# A minibinder for a Paenibacillus histidine phosphatase family protein

The target is a histidine phosphatase family protein from Paenibacillus.

Target sequence: MNNDVSLFVVRHGIGTGNEPDAPLRVPEGFEQAKQLADFLLHMDGLHVDRLISSPYKRAWQTAEIIEERLNIKLDPPEDRLRERGVPEVTAEESEKMVNTRVTALTEELLESGRHTFLLVTHRLIITLLLHHYAPDFILEEITNPDLYLLTFSDGKCQAKHLWSTE

Starting binder: MGLEDFPLSLQIVIEFYQRDLAKAESEDEVRDVENEILIYANDDEYKDMVEYLEERVRERLAELAQ

Predicted complex (target, then binder):
Amino acid sequence: MNNDVSLFVVRHGIGTGNEPDAPLRVPEGFEQAKQLADFLLHMDGLHVDRLISSPYKRAWQTAEIIEERLNIKLDPPEDRLRERGVPEVTAEESEKMVNTRVTALTEELLESGRHTFLLVTHRLIITLLLHHYAPDFILEEITNPDLYLLTFSDGKCQAKHLWSTE
Amino acid sequence: MGLEDFPLSLQIVIEFYQRDLAKAESEDEVRDVENEILIYANDDEYKDMVEYLEERVRERLAELAQ
Repeated sequence: MNNDVSLFVVRHGIGTGNEPDAPLRVPEGFEQAKQLADFLLHMDGLHVDRLISSPYKRAWQTAEIIEERLNIKLDPPEDRLRERGVPEVTAEESEKMVNTRVTALTEELLESGRHTFLLVTHRLIITLLLHHYAPDFILEEITNPDLYLLTFSDGKCQAKHLWSTE
Repeated sequence: MGLEDFPLSLQIVIEFYQRDLAKAESEDEVRDVENEILIYANDDEYKDMVEYLEERVRERLAELAQ
């Protein structure tokens, strides 16, 4: 029985700010999201079971562009994918608090019986996912947008940097 | 001015917001989309885009009023 799971993890296109309601920057953030969606569309053999996004506007808009381009349905907002709360923006969160909610989501997906998930989220969330599940992965600067793949097989996770803008 | 007269980068933005407006099912939802567009209302570079999208806003509101 194939229990392999692929998490495609996206950082949103460049936003207008860090606030939850800050949209993508015109025109650059929209262009970036479209480029990422085009890359995903042209991946051989990609079948996405669920497209799941942070509720923050810039991530949500990125996910909507992917939804339209790939003709797949975007799930209701997943609050556990929101960026880490820091002072002056939202309620502050420790790394442990963020890791708890993000790993809880990930474990639910791993146990769901589905195989391929596309997650639209934020820089610190991707950083924590990679650190937690693939600690040997050498992480360089995460760009806007960016795309990582976490593959879970036989109780192991391997990470790959799939794509970034130039 | 029609859609094709805008730079390709702005055509992407305009098409996005046209889809948002088409999904809006109430005046409140249309106004939420409009408020986002209006961030650029005082920027000369995007003034034409804002005017173009405002016509789409008025069209969507008229559709919902029927």

All structures and outcomes here are predicted by a model, and none has been checked by experiment.

## Around the target's Val26 and Glu64

What does Tyr40Thr do in binder helix 2, where the tyrosine lies against the target's Val26 and hydrogen-bonds to its backbone?

Prediction: The swap is computed to be strongly favorable. Thr40 gives up both contacts and rests on the target's Pro23, so a smaller side chain may let the helix settle better against this target loop. The mutant becomes the parent, the best design so far, on which swaps are made and against which they are judged.

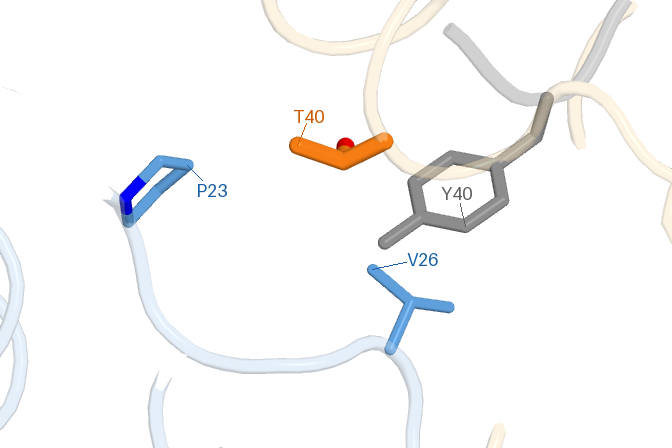
Tyr40Thr near target Pro23 and Val26, with the old binder laid onto the new pose (old side chain gray, new one orange, target residues blue). These views use one predicted model apiece and draw its polar contacts as dashes; some don't hold up in repeat predictions, and the text doesn't count them.

How does Asp20Glu fare in binder helix 1, where the aspartate sits near the like charge of the target's Glu64?

Prediction: It is strongly disfavored by the calculation, and the binder can no longer be placed reliably. The longer side chain may bring the negative charges closer together. The parent keeps Asp20.

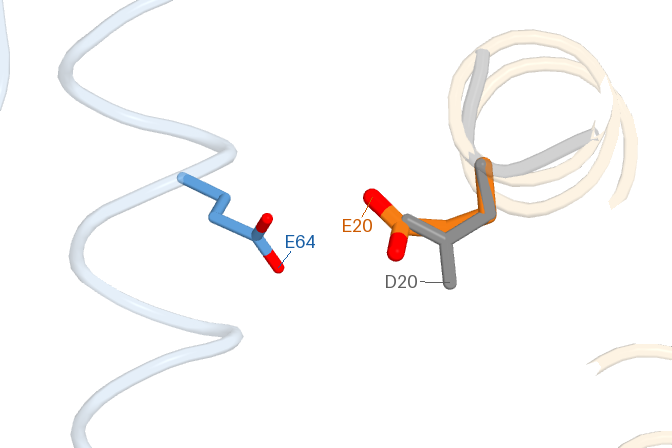
Asp20Glu beside target Glu64, with the mutant laid onto the parent's pose.

What if Thr40Val is paired with Met49Trp? The threonine touches the target's Pro23, while the methionine, in binder helix 3, grazes the target's Val26.

Prediction: The pair is computed to be highly unfavorable and is dropped. Both new residues meet Val26, and Val40 retains Pro23, but binder Tyr46 loses Val26, and binder Ser9 and Ile12 lose target Glu31. The bulky tryptophan may shift the binder, or the threonine hydroxyl may be missed.

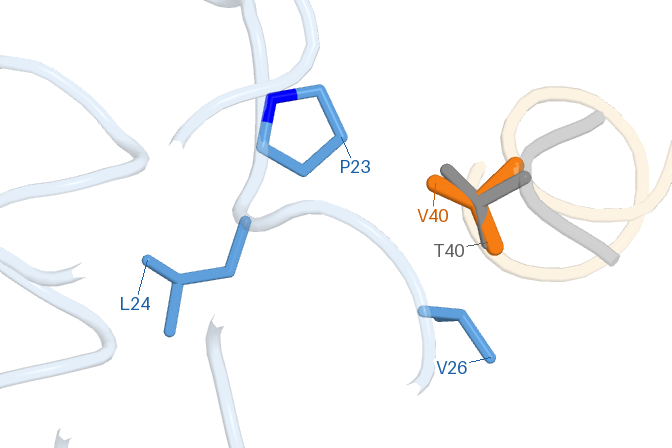
Thr40Val with target Pro23, Leu24 and Val26.

What comes of Tyr46Val with Met49Ile? The tyrosine, in a binder loop, lies on the target's Val26 and Pro27; the methionine only brushes Val26.

Prediction: This mutant is heavily disfavored, so the parent stands. Both new side chains scarcely reach Val26, although contacts form elsewhere, including a hydrogen bond from binder Tyr17 to target Gln61. Losing the ring's broad nonpolar surface is a plausible cost, but neither swap is tested alone.

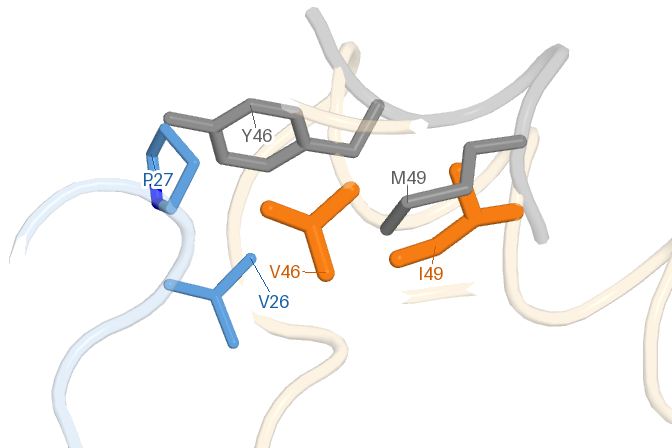
Tyr46Val and Met49Ile near target Val26 and Pro27.

How about Lys23Gly with Ser26Thr? The helix 1 lysine forms a salt bridge with the target's Glu64, while the serine, in a binder loop, has no lasting target contact.

Prediction: The combination is computed to be unfavorable and is not kept. Neither new residue holds a target contact, and binder Tyr46 leaves target Pro27. Glycine removes the salt bridge and tends to loosen helices, which may explain the result, though the threonine could contribute.

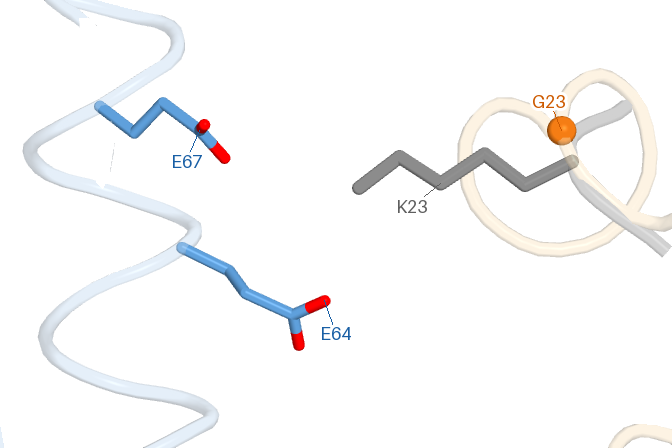
Lys23Gly opposite target Glu64 and Glu67.

## The binder's helix 1 and loop residue 46

What is the effect of Phe16His, at a helix 1 ring that lies against the target's Phe30, Gln61, Glu64 and Ile65?

Prediction: The calculation strongly disfavors it, and Phe16 stays. Histidine keeps the other partners but loses Ile65. Its smaller, more polar ring probably fits this partly hydrophobic patch less well.

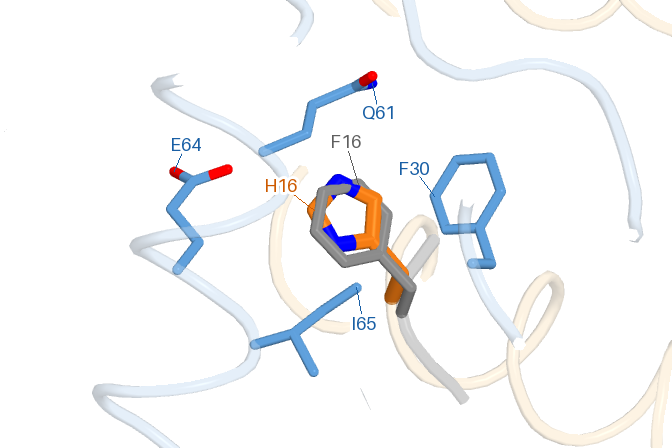
Phe16His among target Phe30, Gln61, Glu64 and Ile65.

What happens with Leu10Val, where the helix 1 leucine leans on the target's Pro27?

Prediction: The swap is computed to be very unfavorable and is set aside. No dependable pose emerges. Valine is shorter and less suited to a helix, so it may miss the proline or unsettle the binder's fold.

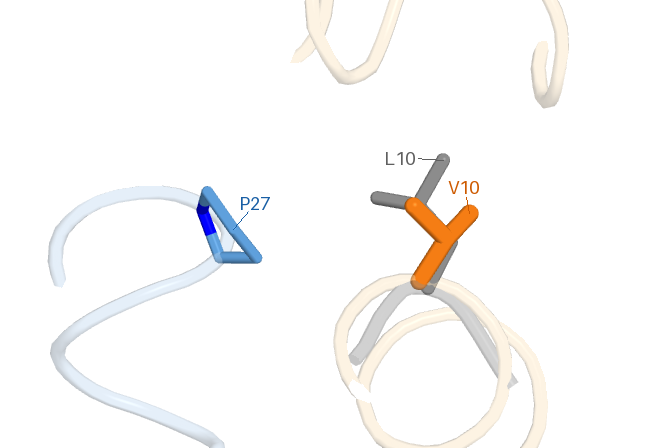
Leu10Val near target Pro27, with the mutant overlaid on the parent's pose.

How does Phe16Asn compare, putting an amide where the ring meets the target's Phe30, Gln61, Glu64 and Ile65?

Prediction: It is disfavored by a wide margin, leaving the parent unchanged. Asn16 reaches only Phe30 and probably leaves much of the patch uncovered. A new salt bridge from binder Asp20 to target Lys57 does not compensate.

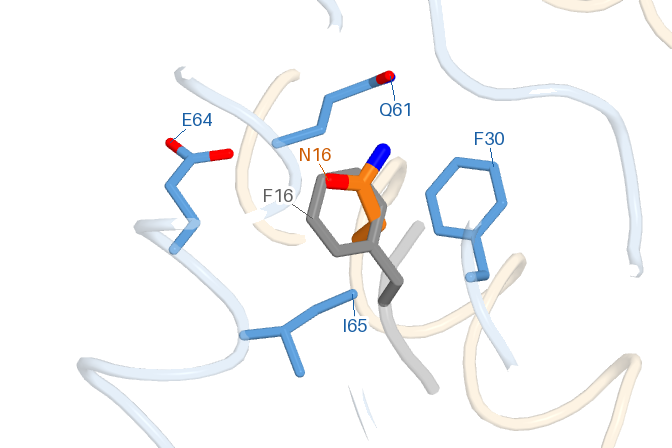
Phe16Asn with target Phe30, Gln61, Glu64 and Ile65.

And Phe16Met, which offers those same target residues a flexible, nonpolar chain?

Prediction: Methionine is computed to be strongly unfavorable and is not adopted. The binder's placement becomes uncertain. Hydrophobic character alone seems insufficient here, suggesting that the flat, rigid shape of phenylalanine matters too.

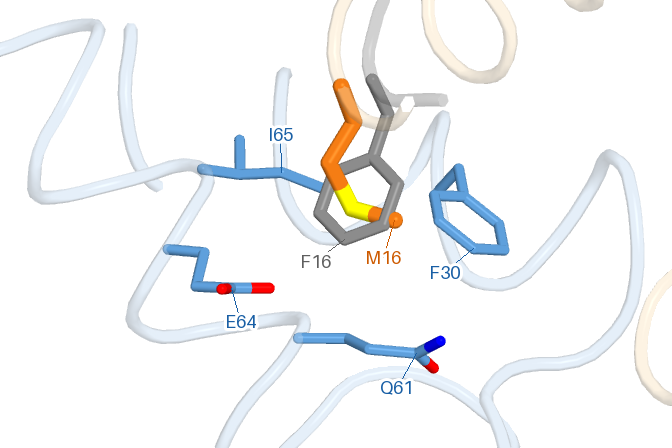
Phe16Met beside target Phe30, Gln61, Glu64 and Ile65.

What does Tyr46Phe change, by removing the hydroxyl from the loop residue that covers the target's Val26 and Pro27?

Prediction: The swap is computed to be roughly neutral, and the parent retains Tyr46. Phenylalanine keeps both contacts, which suggests that the ring does the work and the hydroxyl adds little.

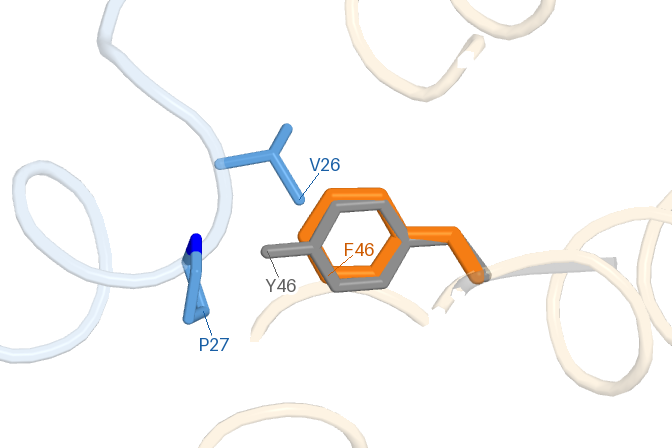
Tyr46Phe against target Val26 and Pro27.

What if Phe16His comes with Asp20Met? The ring spans the target's Phe30, Gln61, Glu64 and Ile65, and the aspartate lies close to Glu64.

Prediction: Together they are strongly disfavored, and neither is kept. His16 holds only Phe30, Met20 skims Glu64, and binder Lys23 loses its salt bridge to that glutamate. Histidine is already costly alone, and removing the like charge does not rescue it.

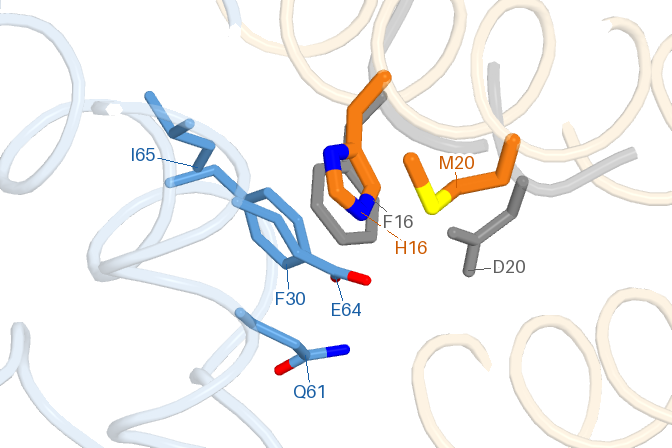
Phe16His and Asp20Met with target Phe30, Gln61, Glu64 and Ile65.

How does Val13Met fare, where the helix 1 valine nestles among the target's Val26, Pro27 and Phe30?

Prediction: The mutant is computed to be highly unfavorable, so Val13 remains. The model finds no convincing pose, perhaps because this hydrophobic site has room for only a compact side chain.

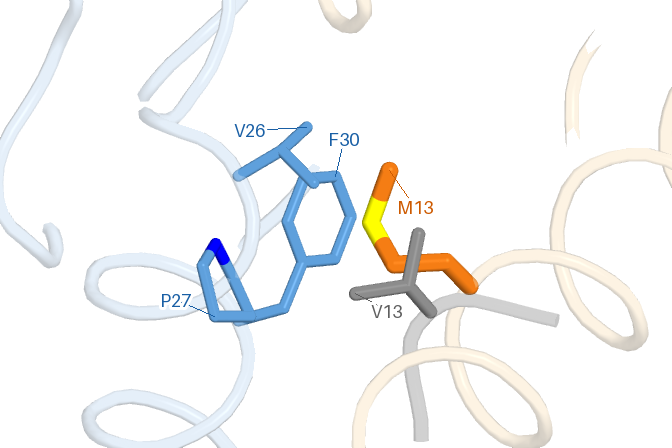
Val13Met among target Val26, Pro27 and Phe30.

What follows from Phe16Ser with Lys23Tyr? The ring contacts the target's Phe30, Gln61, Glu64 and Ile65, and the lysine pairs with Glu64.

Prediction: The calculation heavily disfavors this mutant, which is discarded. Ser16 touches only Phe30, Tyr23 finds no stable partner, and binder Arg19 moves from target Glu68 to Glu64. Lost packing and the lost salt bridge may both contribute.

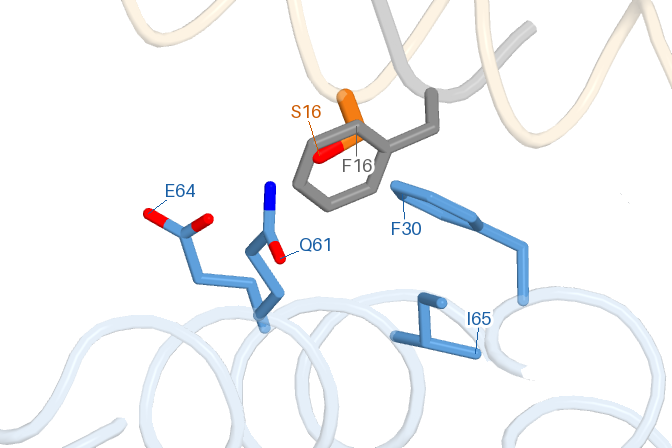
Phe16Ser near target Phe30, Gln61, Glu64 and Ile65.

## Across the binder's helices 1 and 2

What about Glu36Ser with Ile39Val in helix 2? The glutamate touches the target's Pro23, forms a salt bridge with its Lys57 and hydrogen-bonds to its Gln61; the isoleucine has no consistent target contact.

Prediction: The pair is favored by the calculation and joins Thr40 in the new parent. Ser36 retains Pro23, while Val39 meets target Thr16 and Pro23. Binder Asp32 takes over the bridge to Lys57, binder Tyr17 bonds to Gln61, and Thr40 shifts from Pro23 to target Val26. Smaller side chains may seat the helix better, though neither swap can be credited alone.

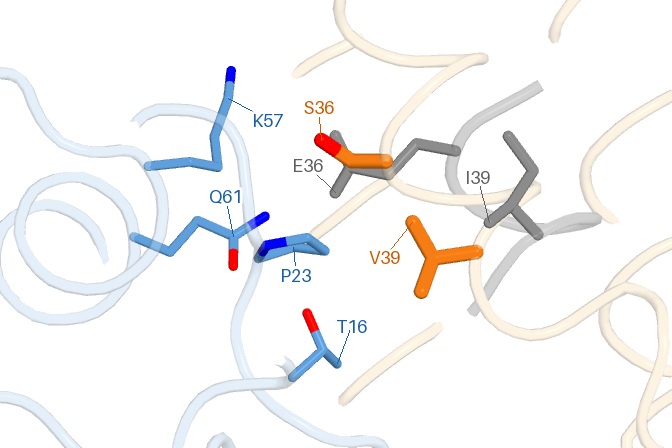
Glu36Ser and Ile39Val with target Thr16, Pro23, Lys57 and Gln61.

How does this parent respond to Val13Trp with Thr40Tyr? The valine contacts the target's Val26, Pro27 and Phe30, and the threonine also touches Val26.

Prediction: The swaps are computed to be very unfavorable and are dropped. No trustworthy pose is found. Crowding is a likely cause, consistent with the poorer showing of methionine at binder position 13 and tyrosine at 40.

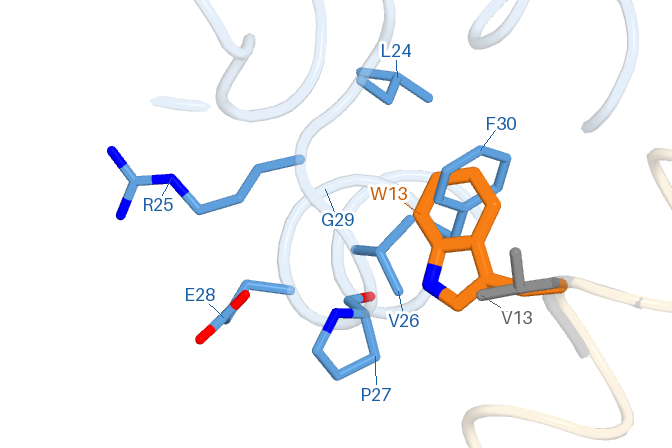
Val13Trp beside target Leu24 through Phe30, with the mutant laid onto the parent's pose.

What does Ser9Glu do, where the helix 1 serine touches the target's Pro27 and Glu31?

Prediction: The calculation is largely indifferent, and Ser9 stays. Glu9 keeps both contacts while bringing a like charge near Glu31. Its flexible tip may have enough access to water to soften the repulsion.

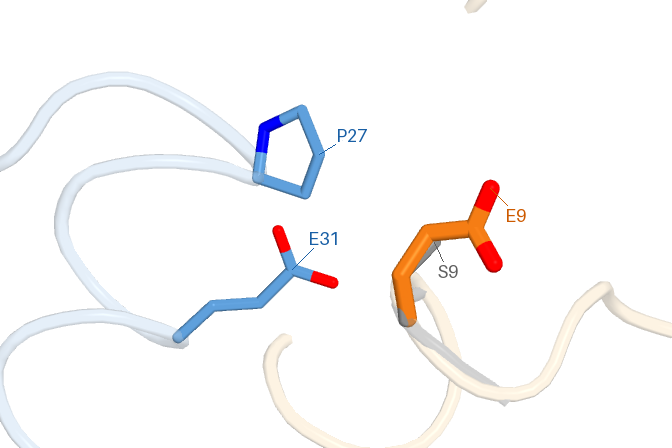
Ser9Glu next to target Pro27 and Glu31.

What results from Phe16Met with Asp32Glu? The ring sits on the target's Phe30, Gln61, Glu64 and Ile65, and the helix 2 aspartate bridges to the target's Lys57.

Prediction: The mutant is strongly disfavored and goes no further. Met16 retains only Phe30 and Gln61, Glu32 loses the bridge, and binder Lys23 parts from Glu64. Methionine alone was costly in the previous parent, so the glutamate's share is unclear.

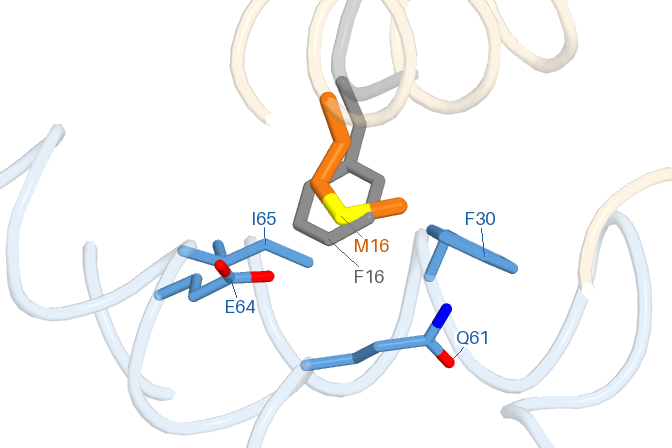
Phe16Met with target Phe30, Gln61, Glu64 and Ile65.

How do Leu10Ala and Val39Leu fare together? The leucine now only grazes the target's Val26 and Pro27, while the valine rests on its Thr16 and Pro23.

Prediction: They are computed to be highly unfavorable, and the parent stands. Ala10 makes no lasting target contact, Leu39 loses Thr16, and binder Asp32 loses its bridge to target Lys57. Despite new hydrogen bonds from binder Ser36 and Thr40, the larger Leu39 may displace helix 2, or alanine may leave a gap.

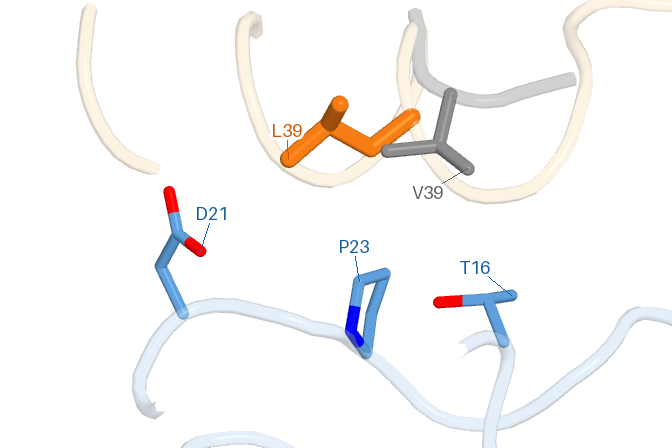
Val39Leu near target Thr16, Asp21 and Pro23.

What happens when Asp20Lys reverses the negative charge that sits near the target's Glu64?

Prediction: The swap is strongly disfavored by the calculation, so Asp20 remains. Lys20 does form a salt bridge with Glu64, but binder Lys23 loses its bridges to target Glu64 and Glu67, and binder Tyr17 leaves target Phe30. Asp20 may help position Lys23, a helical turn away, in a way that the longer glutamate, methionine and lysine cannot.

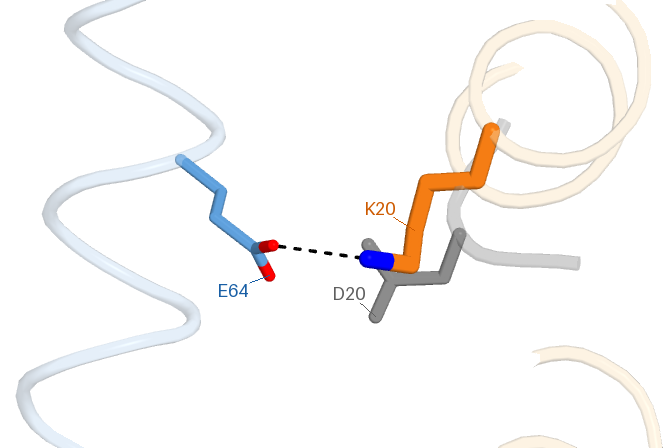
Asp20Lys opposite target Glu64.

## The whole interface

The best design overall carries Tyr40Thr, Glu36Ser and Ile39Val. It is computed to be far more favorable than the start, and its interface is predicted with confidence.

Final binder: MGLEDFPLSLQIVIEFYQRDLAKAESEDEVRDVENSILVTANDDEYKDMVEYLEERVRERLAELAQ

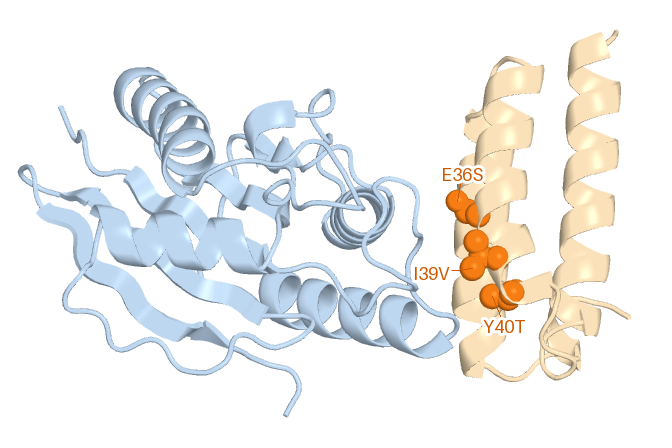
The final complex, with the target pale blue, the binder pale orange, and the side chains from Glu36Ser, Ile39Val and Tyr40Thr as orange spheres.

What does this target want from a binder?

The predictions favor a closely fitted hydrophobic center on helix 1: compact Val13 against the target's Val26, Pro27 and Phe30, and aromatic Phe16 across its Phe30, Gln61, Glu64 and Ile65. Binder Tyr17 adds packing and a hydrogen bond, and leucine is preferred at position 10 despite its light contact.

Facing the target's Thr16, Pro23 and Val26, they favor small helix 2 residues: Thr40, and Ser36 together with Val39. Binder position 46 suits an aromatic ring, either tyrosine or phenylalanine. The preferred charge pattern pairs binder Lys23 with target Glu64 and Glu67, binder Arg19 with target Glu68, and binder Asp32 with target Lys57. Position 9 tolerates serine or glutamate.

The predictions argue against extra bulk at binder positions 13 and 40, polar or flexible substitutes at 16, and longer residues at 20, even one whose charge complements the target.